Redesigning a minibinder for a bacterial addiction module toxin

The target is a bacterial addiction module toxin: MYQVILEEPVQRQIRKLDPFVQKRLFRALVKLEKNPRAAGTKKLRGINDLYRLRVGDFRVLYQIEDDKLFVLVVALGHRRDIYRF

The starting binder is: MKVRKIAKSPKFLKYFNEVYGAIRERLEKHPEEEIREYFEKIAEETGSPELKLAVVMAMGLLID

Predicted starting complex, target first:
């Protein structure tokens, strides 16, 4: 089982979302604990072990560290919104 | 590459904002495949880890 770790800026972004969206995002992130390479994920080109998960119009970027069994969530974005780190 | 360390640098943040804005603007006028090809080449050719990460992450959030 992988441990899913959210970077602090991602945690702040999630806390500002409505509770229904938060619940949907957390359900999707829990699935990464069992298999961070399952359906709905995509390995991004150019950076080792960096992946994207789609949750509706949201995109979650995360890096897998297999030796530590970590899934480090580094970004959360919405496809139609202006986004800044 | 350690994403979390690079993503905190001011150089990364500047590149990310510029690249993210550029991709959003081009999406209004160009097909995703054309934009992907253009920015993937930049990510492959740059010697800057900050620019490379900025491009890969912006494409991940907007295109992929």
């Amino acid at each position: 089982m992988y441990q899913v770790i959210l970077e602090e800026p991602v945690q702040r972004q999630i806390r500002k979302l409505d509770p229904f969206v938060q619940k949907r995002l957390f359900r999707a992130l829990v699935k990464l604990e069992k298999n961070p390479r399952a359906a709905g994920t995509k390995k991004l080109r150019g950076i080792n072990d960096l992946y994207r998960l789609r949750v509706g119009d949201f995109r979650v970027l995360y890096q897998i560290e297999d030796d530590k069994l970590f899934v480090l969530v580094v970004a959360l974005g919405h496809r139609r919104d202006i986004y800044r780190f | 590459m350690k994403v979390r360390k690079i993503a905190k640098s001011p150089k990364f943040l500047k590149y990310f904002n510029e690249v993210y804005g550029a991709i959003r603007e081009r999406l209004e006028k160009h097909p995703e495949e054309e934009i992907r090809e253009y920015f993937e080449k930049i990510a492959e050719e740059t010697g800057s880890p900050e620019l490379k990460l900025a491009v890969v992450m912006a494409m991940g959030l907007l295109i992929d």

Every structure and binding outcome here comes from prediction, and nothing was measured.

V3->Y, R4->M, E44->W and D64->Y: keep or toss? Toss; predicted binding worsens sharply. Salt bridges to target R45 and K42 disappear with the binder's two acids, and W44 finds no steady partner. Binder positions 1 and 3 also lose their backbone hydrogen bonds to target Q63. Any of these losses could contribute.

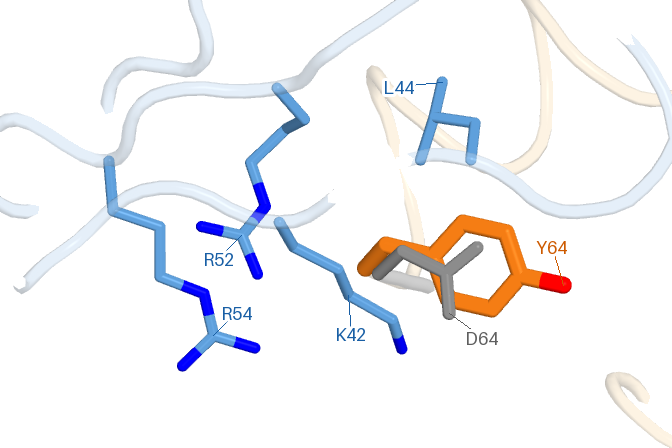
D64->Y beside target K42, L44, R52 and R54, with the old side chain gray, the new one orange and target residues blue. These views use one predicted model apiece and draw its polar contacts as dashes; the description keeps to bonds found in a majority of the models.

Is the binder improved by K2->R and R24->K? It appears not; predicted binding is about the same, so the starting design remains the incumbent, the best so far. Both edits keep a positive charge. Position 24 trades packing on target I82 for a salt bridge with D81, perhaps offset by lost packing on target F85.

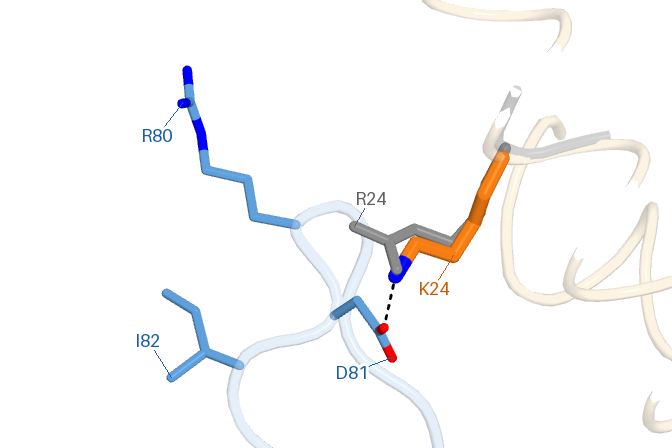
R24->K near target R80, D81 and I82.

Does the variant with Y20->F and L61->V lose affinity? Yes, it is predicted to. Without its hydroxyl, binder residue 20 cannot hydrogen-bond to the backbone of target D81. The shorter valine leaves target L61 and Y83 for the stretch from G77 to R79. Both positions thus give up Y83, which may loosen the hydrophobic contact.

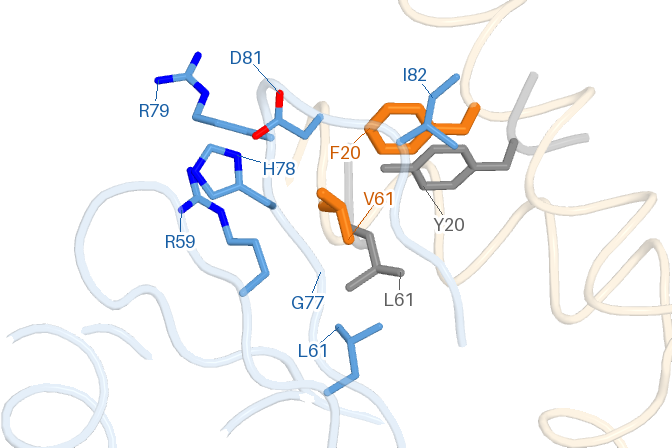
L61->V and Y20->F among target R59, L61, G77, D81 and I82.

Is my colleague right that E40->Y with D64->L binds more poorly than the incumbent? No, it is predicted to bind more strongly, and becomes the incumbent. Binder Y40 packs against target R45 in place of a salt bridge. L64 gives up the salt bridge to target K42 but keeps the packing on L44 and the backbone hydrogen bonds to R52 and R54. Nonpolar contact may serve better than exposed charge pairs here, though neither edit is tested alone.

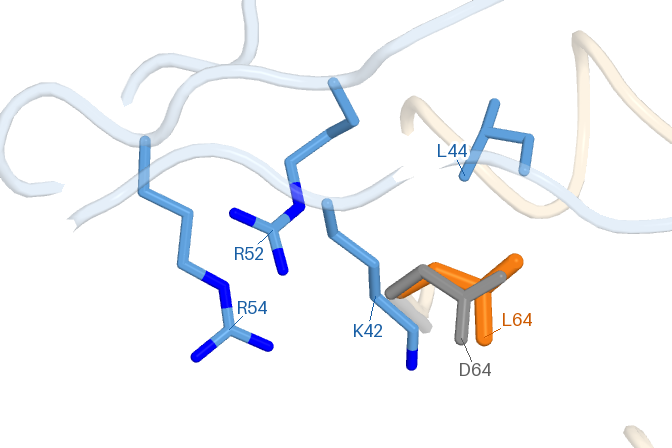
D64->L beside target K42, L44, R52 and R54.

A7->I, K8->R, S9->T and L13->K: keep or toss? Keep; predicted binding improves, and all four carry forward. Where alanine had no steady contact, binder I7 reaches target E7, V74 and F85, while R8 forms a salt bridge with E7. Binder K13, F12 and F16 gain packing on target F85; T9 makes no steady contact. Fuller enclosure of that aromatic ring is a plausible benefit.

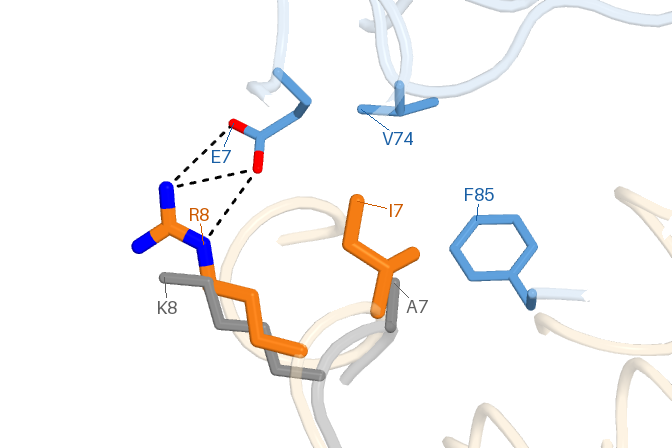
A7->I and K8->R facing target E7, V74 and F85.

Do R8->N, K52->R, L53->M and L61->R improve the binder? It appears not; predicted binding is far worse. Binder positions 52 and 53 still rest on target I47, but position 8 loses its salt bridge to E7. Binder R61 abandons target L61, A75 and Y83 to hydrogen-bond with the backbone of H78, D81 and R84, seemingly a poor exchange for hydrophobic packing.

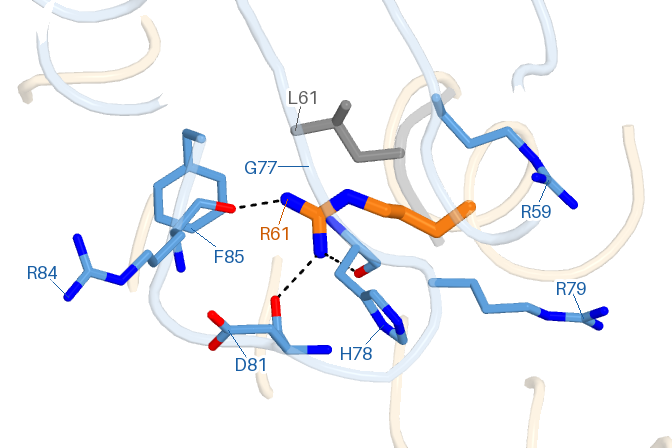
L61->R near target G77, H78, R79, D81 and R84.

Is affinity lost with K2->N, R4->N, G60->D and L61->W? Yes, the predicted loss is large. Binder D60 gains salt bridges to target K42 and R52, but N4 only hydrogen-bonds to E7, and the bulky W61 leaves A75 and Y83. Both backbone hydrogen bonds to target Q63 vanish too, suggesting that larger residues in the fourth helix unseat the binder.

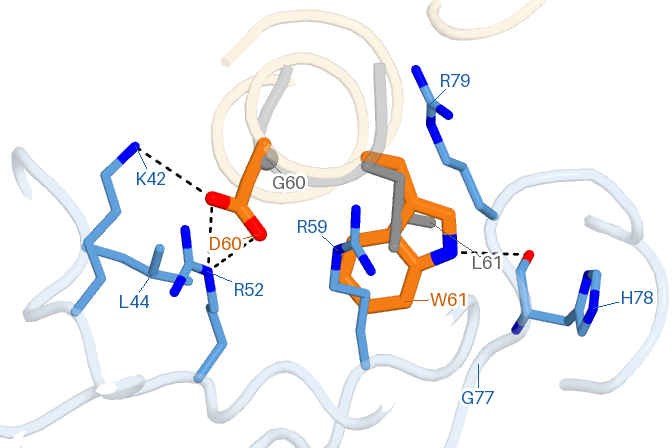
L61->W and G60->D near target K42, R52, R59 and H78, with the old binder laid onto the new pose.

My colleague expects V3->I with L64->Y to bind more poorly than the incumbent; is that so? Yes, the prediction agrees. Binder I3 moves from target V74 toward I47 and L50, and the backbone hydrogen bonds to Q63 are lost. Y64 keeps leucine's contacts and adds target K42, so suspicion falls more on position 3, where tyrosine accompanied the same lost bonds.

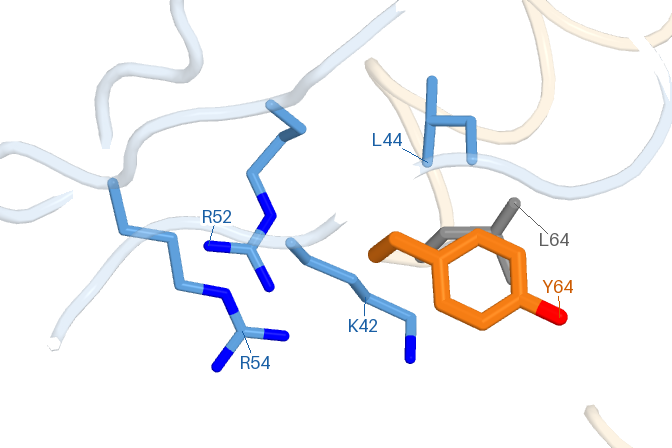
L64->Y beside target K42, L44, R52 and R54.

R4->K and E44->D: keep or toss? Either; predicted binding is much the same, and the incumbent stays. Binder K4 still packs on target L72 but drops the salt bridge to E7, while D44 gains one with target R45. The two may cancel, or neither may matter much.

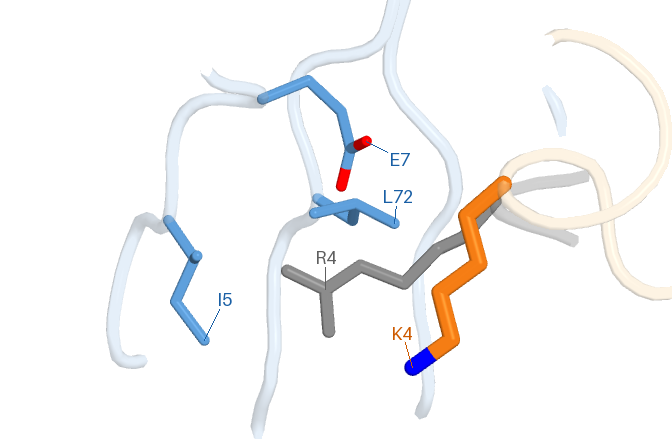
R4->K near target I5, E7 and L72.

Is the binder improved by I7->T and R8->K? It appears not; the prediction hardly moves. Binder T7 retains target F85 but releases E7 and V74, and K8 only grazes E7. These lost contacts therefore seem dispensable, even though they arrived with an improvement.

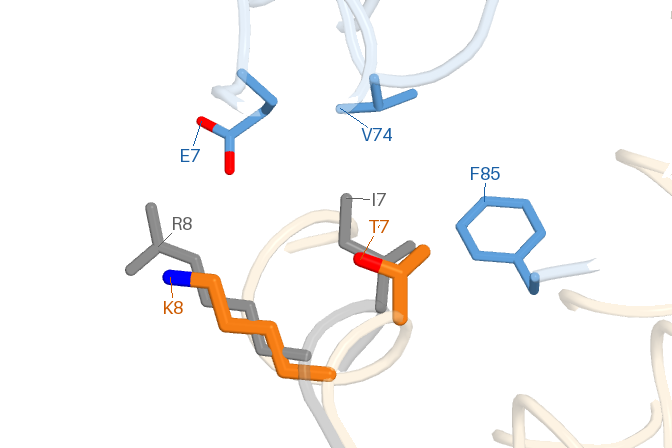
I7->T and R8->K facing target E7, V74 and F85.

Does the variant with N17->G, Y20->L, R24->Y and G60->L lose affinity? Yes, heavily, according to the prediction. Binder position 17 loses its hold on target R84 and F85, and glycine tends to destabilize a helix. L20 gives up target D81 and Y83. New contacts from Y24 to the backbone of target H78 and D81, and from L60 to target L44 and L61, apparently cannot compensate.

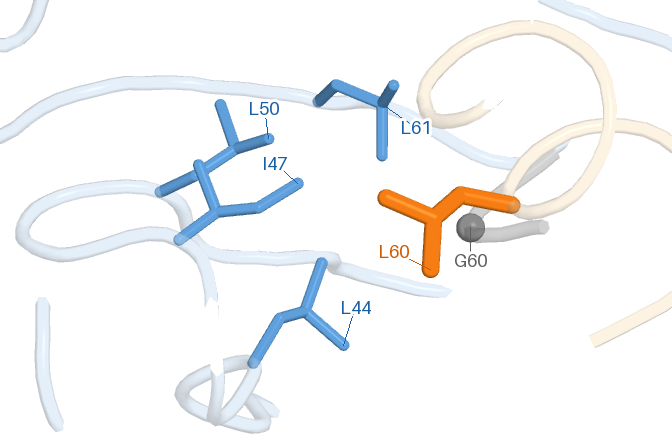
G60->L among target L44, I47, L50 and L61.

Is it true, as my colleague thinks, that R4->H with L61->W binds more poorly than the incumbent? Yes, weaker binding is predicted. Binder H4 touches target E7 without a salt bridge, a loss that was tolerated with lysine. That points toward tryptophan, which again leaves target A75 and Y83 and again coincides with lost hydrogen bonds to Q63.

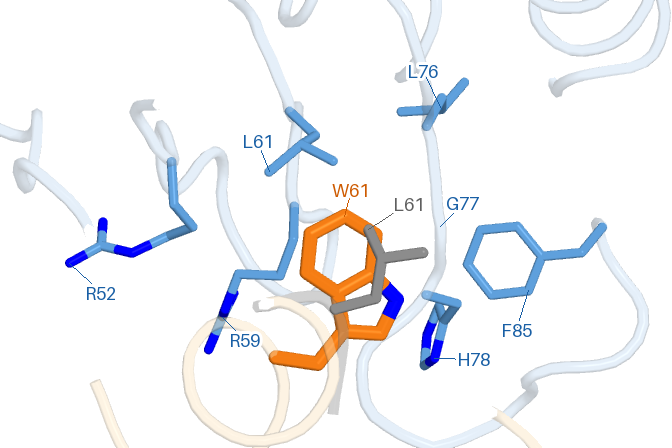
L61->W among target R52, R59, L61 and G77.

I6->V and A58->T: keep or toss? Either; predicted binding is comparable, so neither is adopted. These binder positions have no steady target contact before or after, which probably explains why modest changes pass unnoticed.

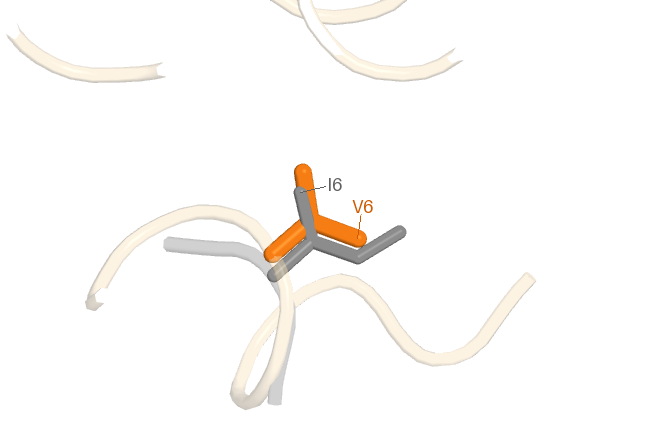
I6->V, with no target residue close enough to draw.

Do R4->K and I7->V improve the binder? It appears not; predicted binding stays level. Binder K4 again keeps target L72 without the bridge to E7, and the smaller V7 merely brushes F85. Like threonine, valine suggests that position 7 can manage with less contact.

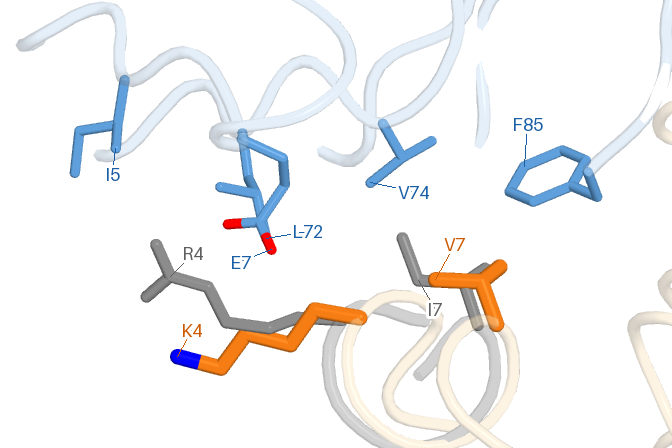
R4->K and I7->V near target E7, L72, V74 and F85.

Is affinity lost with K13->Y and L64->A? Yes, the variant is predicted to bind more weakly. Binder Y13 no longer packs on target F85, and I7 loses that contact as well. A64 still makes backbone hydrogen bonds but gives up the packing on target L44, presumably being too short. Either site could be responsible.

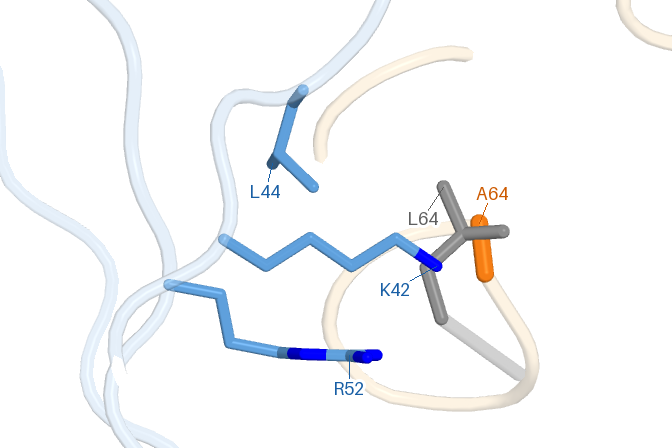
L64->A beside target K42, L44 and R52.

Would you agree with my colleague that M1->I with K13->N binds more poorly than the incumbent? Yes, predicted binding falls. Binder I1 keeps the backbone hydrogen bond to target Q63 but loses methionine's packing on I47, and N13 scarcely reaches F85. Long, flexible side chains may bridge these gaps more easily.

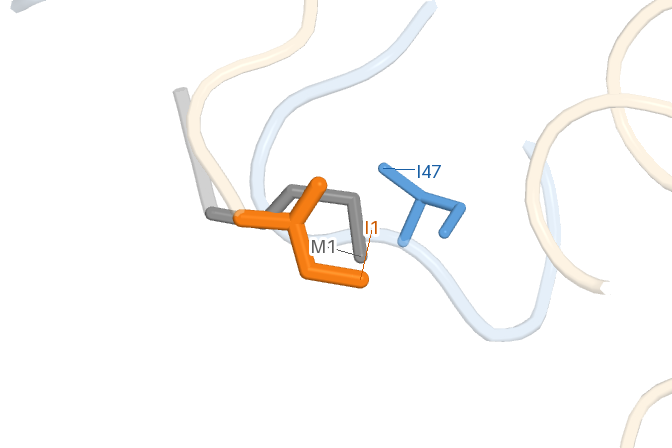
M1->I near target I47.

I7->L and L62->W: keep or toss? Toss; predicted binding is much worse. Binder L7 touches the same target residues as isoleucine, and position 62 only skims the target before and after, so their contacts do not explain the drop. Binder V3 does lose target V74 and its hydrogen bond to Q63, hinting at an indirect shift.

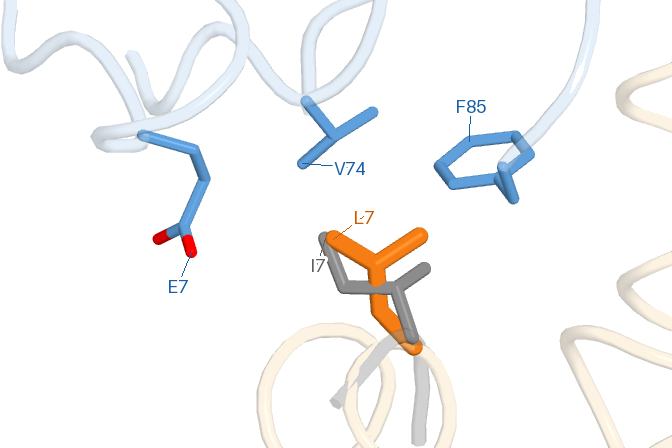
I7->L facing target E7, V74 and F85.

Is the binder improved by R8->S, F16->D, L61->K and I63->M? It appears not; predicted binding drops steeply. Binder S8 and D16 make no steady contact, K61 leaves target A75 and Y83, and I7, F12 and K13 all lose target F85. M63 adds packing on target R52 and R59, but replacing two hydrophobic contact residues with charged ones probably outweighs it.

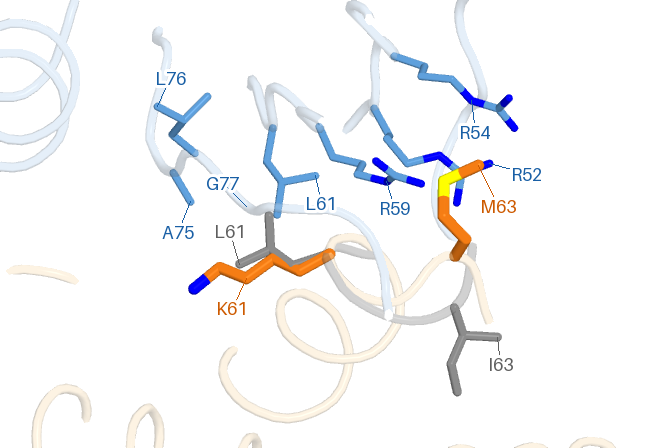
L61->K and I63->M among target R52, R59, L61 and G77.

The best design overall carries A7->I, K8->R, S9->T, L13->K, E40->Y and D64->L, and has a confidently predicted interface: MKVRKIIRTPKFKKYFNEVYGAIRERLEKHPEEEIREYFYKIAEETGSPELKLAVVMAMGLLIL

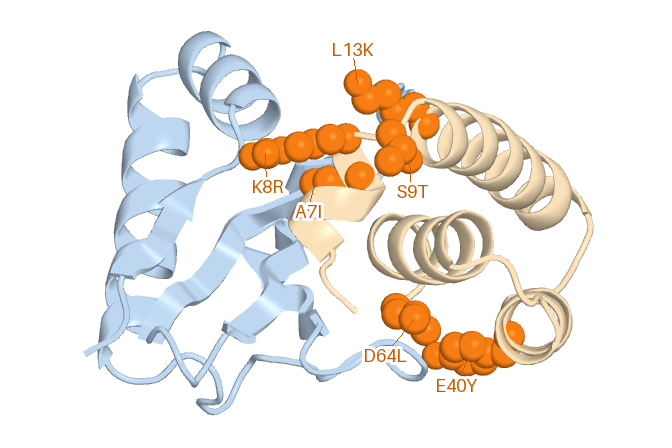
The final complex, target pale blue and binder pale orange, with side chains that differ from the start as orange spheres.

So what does this target want from a binder? The predictions favor nonpolar packing around target Y83 and F85, supplied by binder F12, F16, M57 and the long stem of K13, with N17 and Y20 hydrogen-bonding to the nearby target backbone. They favor leucine at binder position 61, against target R59, L61, A75 and Y83. Every variant replacing it, whether with a smaller, larger or charged residue, is predicted to bind worse, although each carries other edits.

At the binder's N-terminus, the predictions favor M1 and V3, whose backbone bonds to target Q63 are lost only in poorer variants. Binder K52, L53 and V56 cover target I47, Y40 lies against target R45, and a medium-sized hydrophobe at position 64 packs on target L44 while its backbone bonds to R52 and R54. Binder positions 4 and 8 tolerate either arginine or lysine, and position 7 accepts isoleucine, valine or threonine. The predictions counsel against enlarging binder G60 or L62, putting charge at 16 or 61, and giving up hydrophobic packing to gain polar contacts.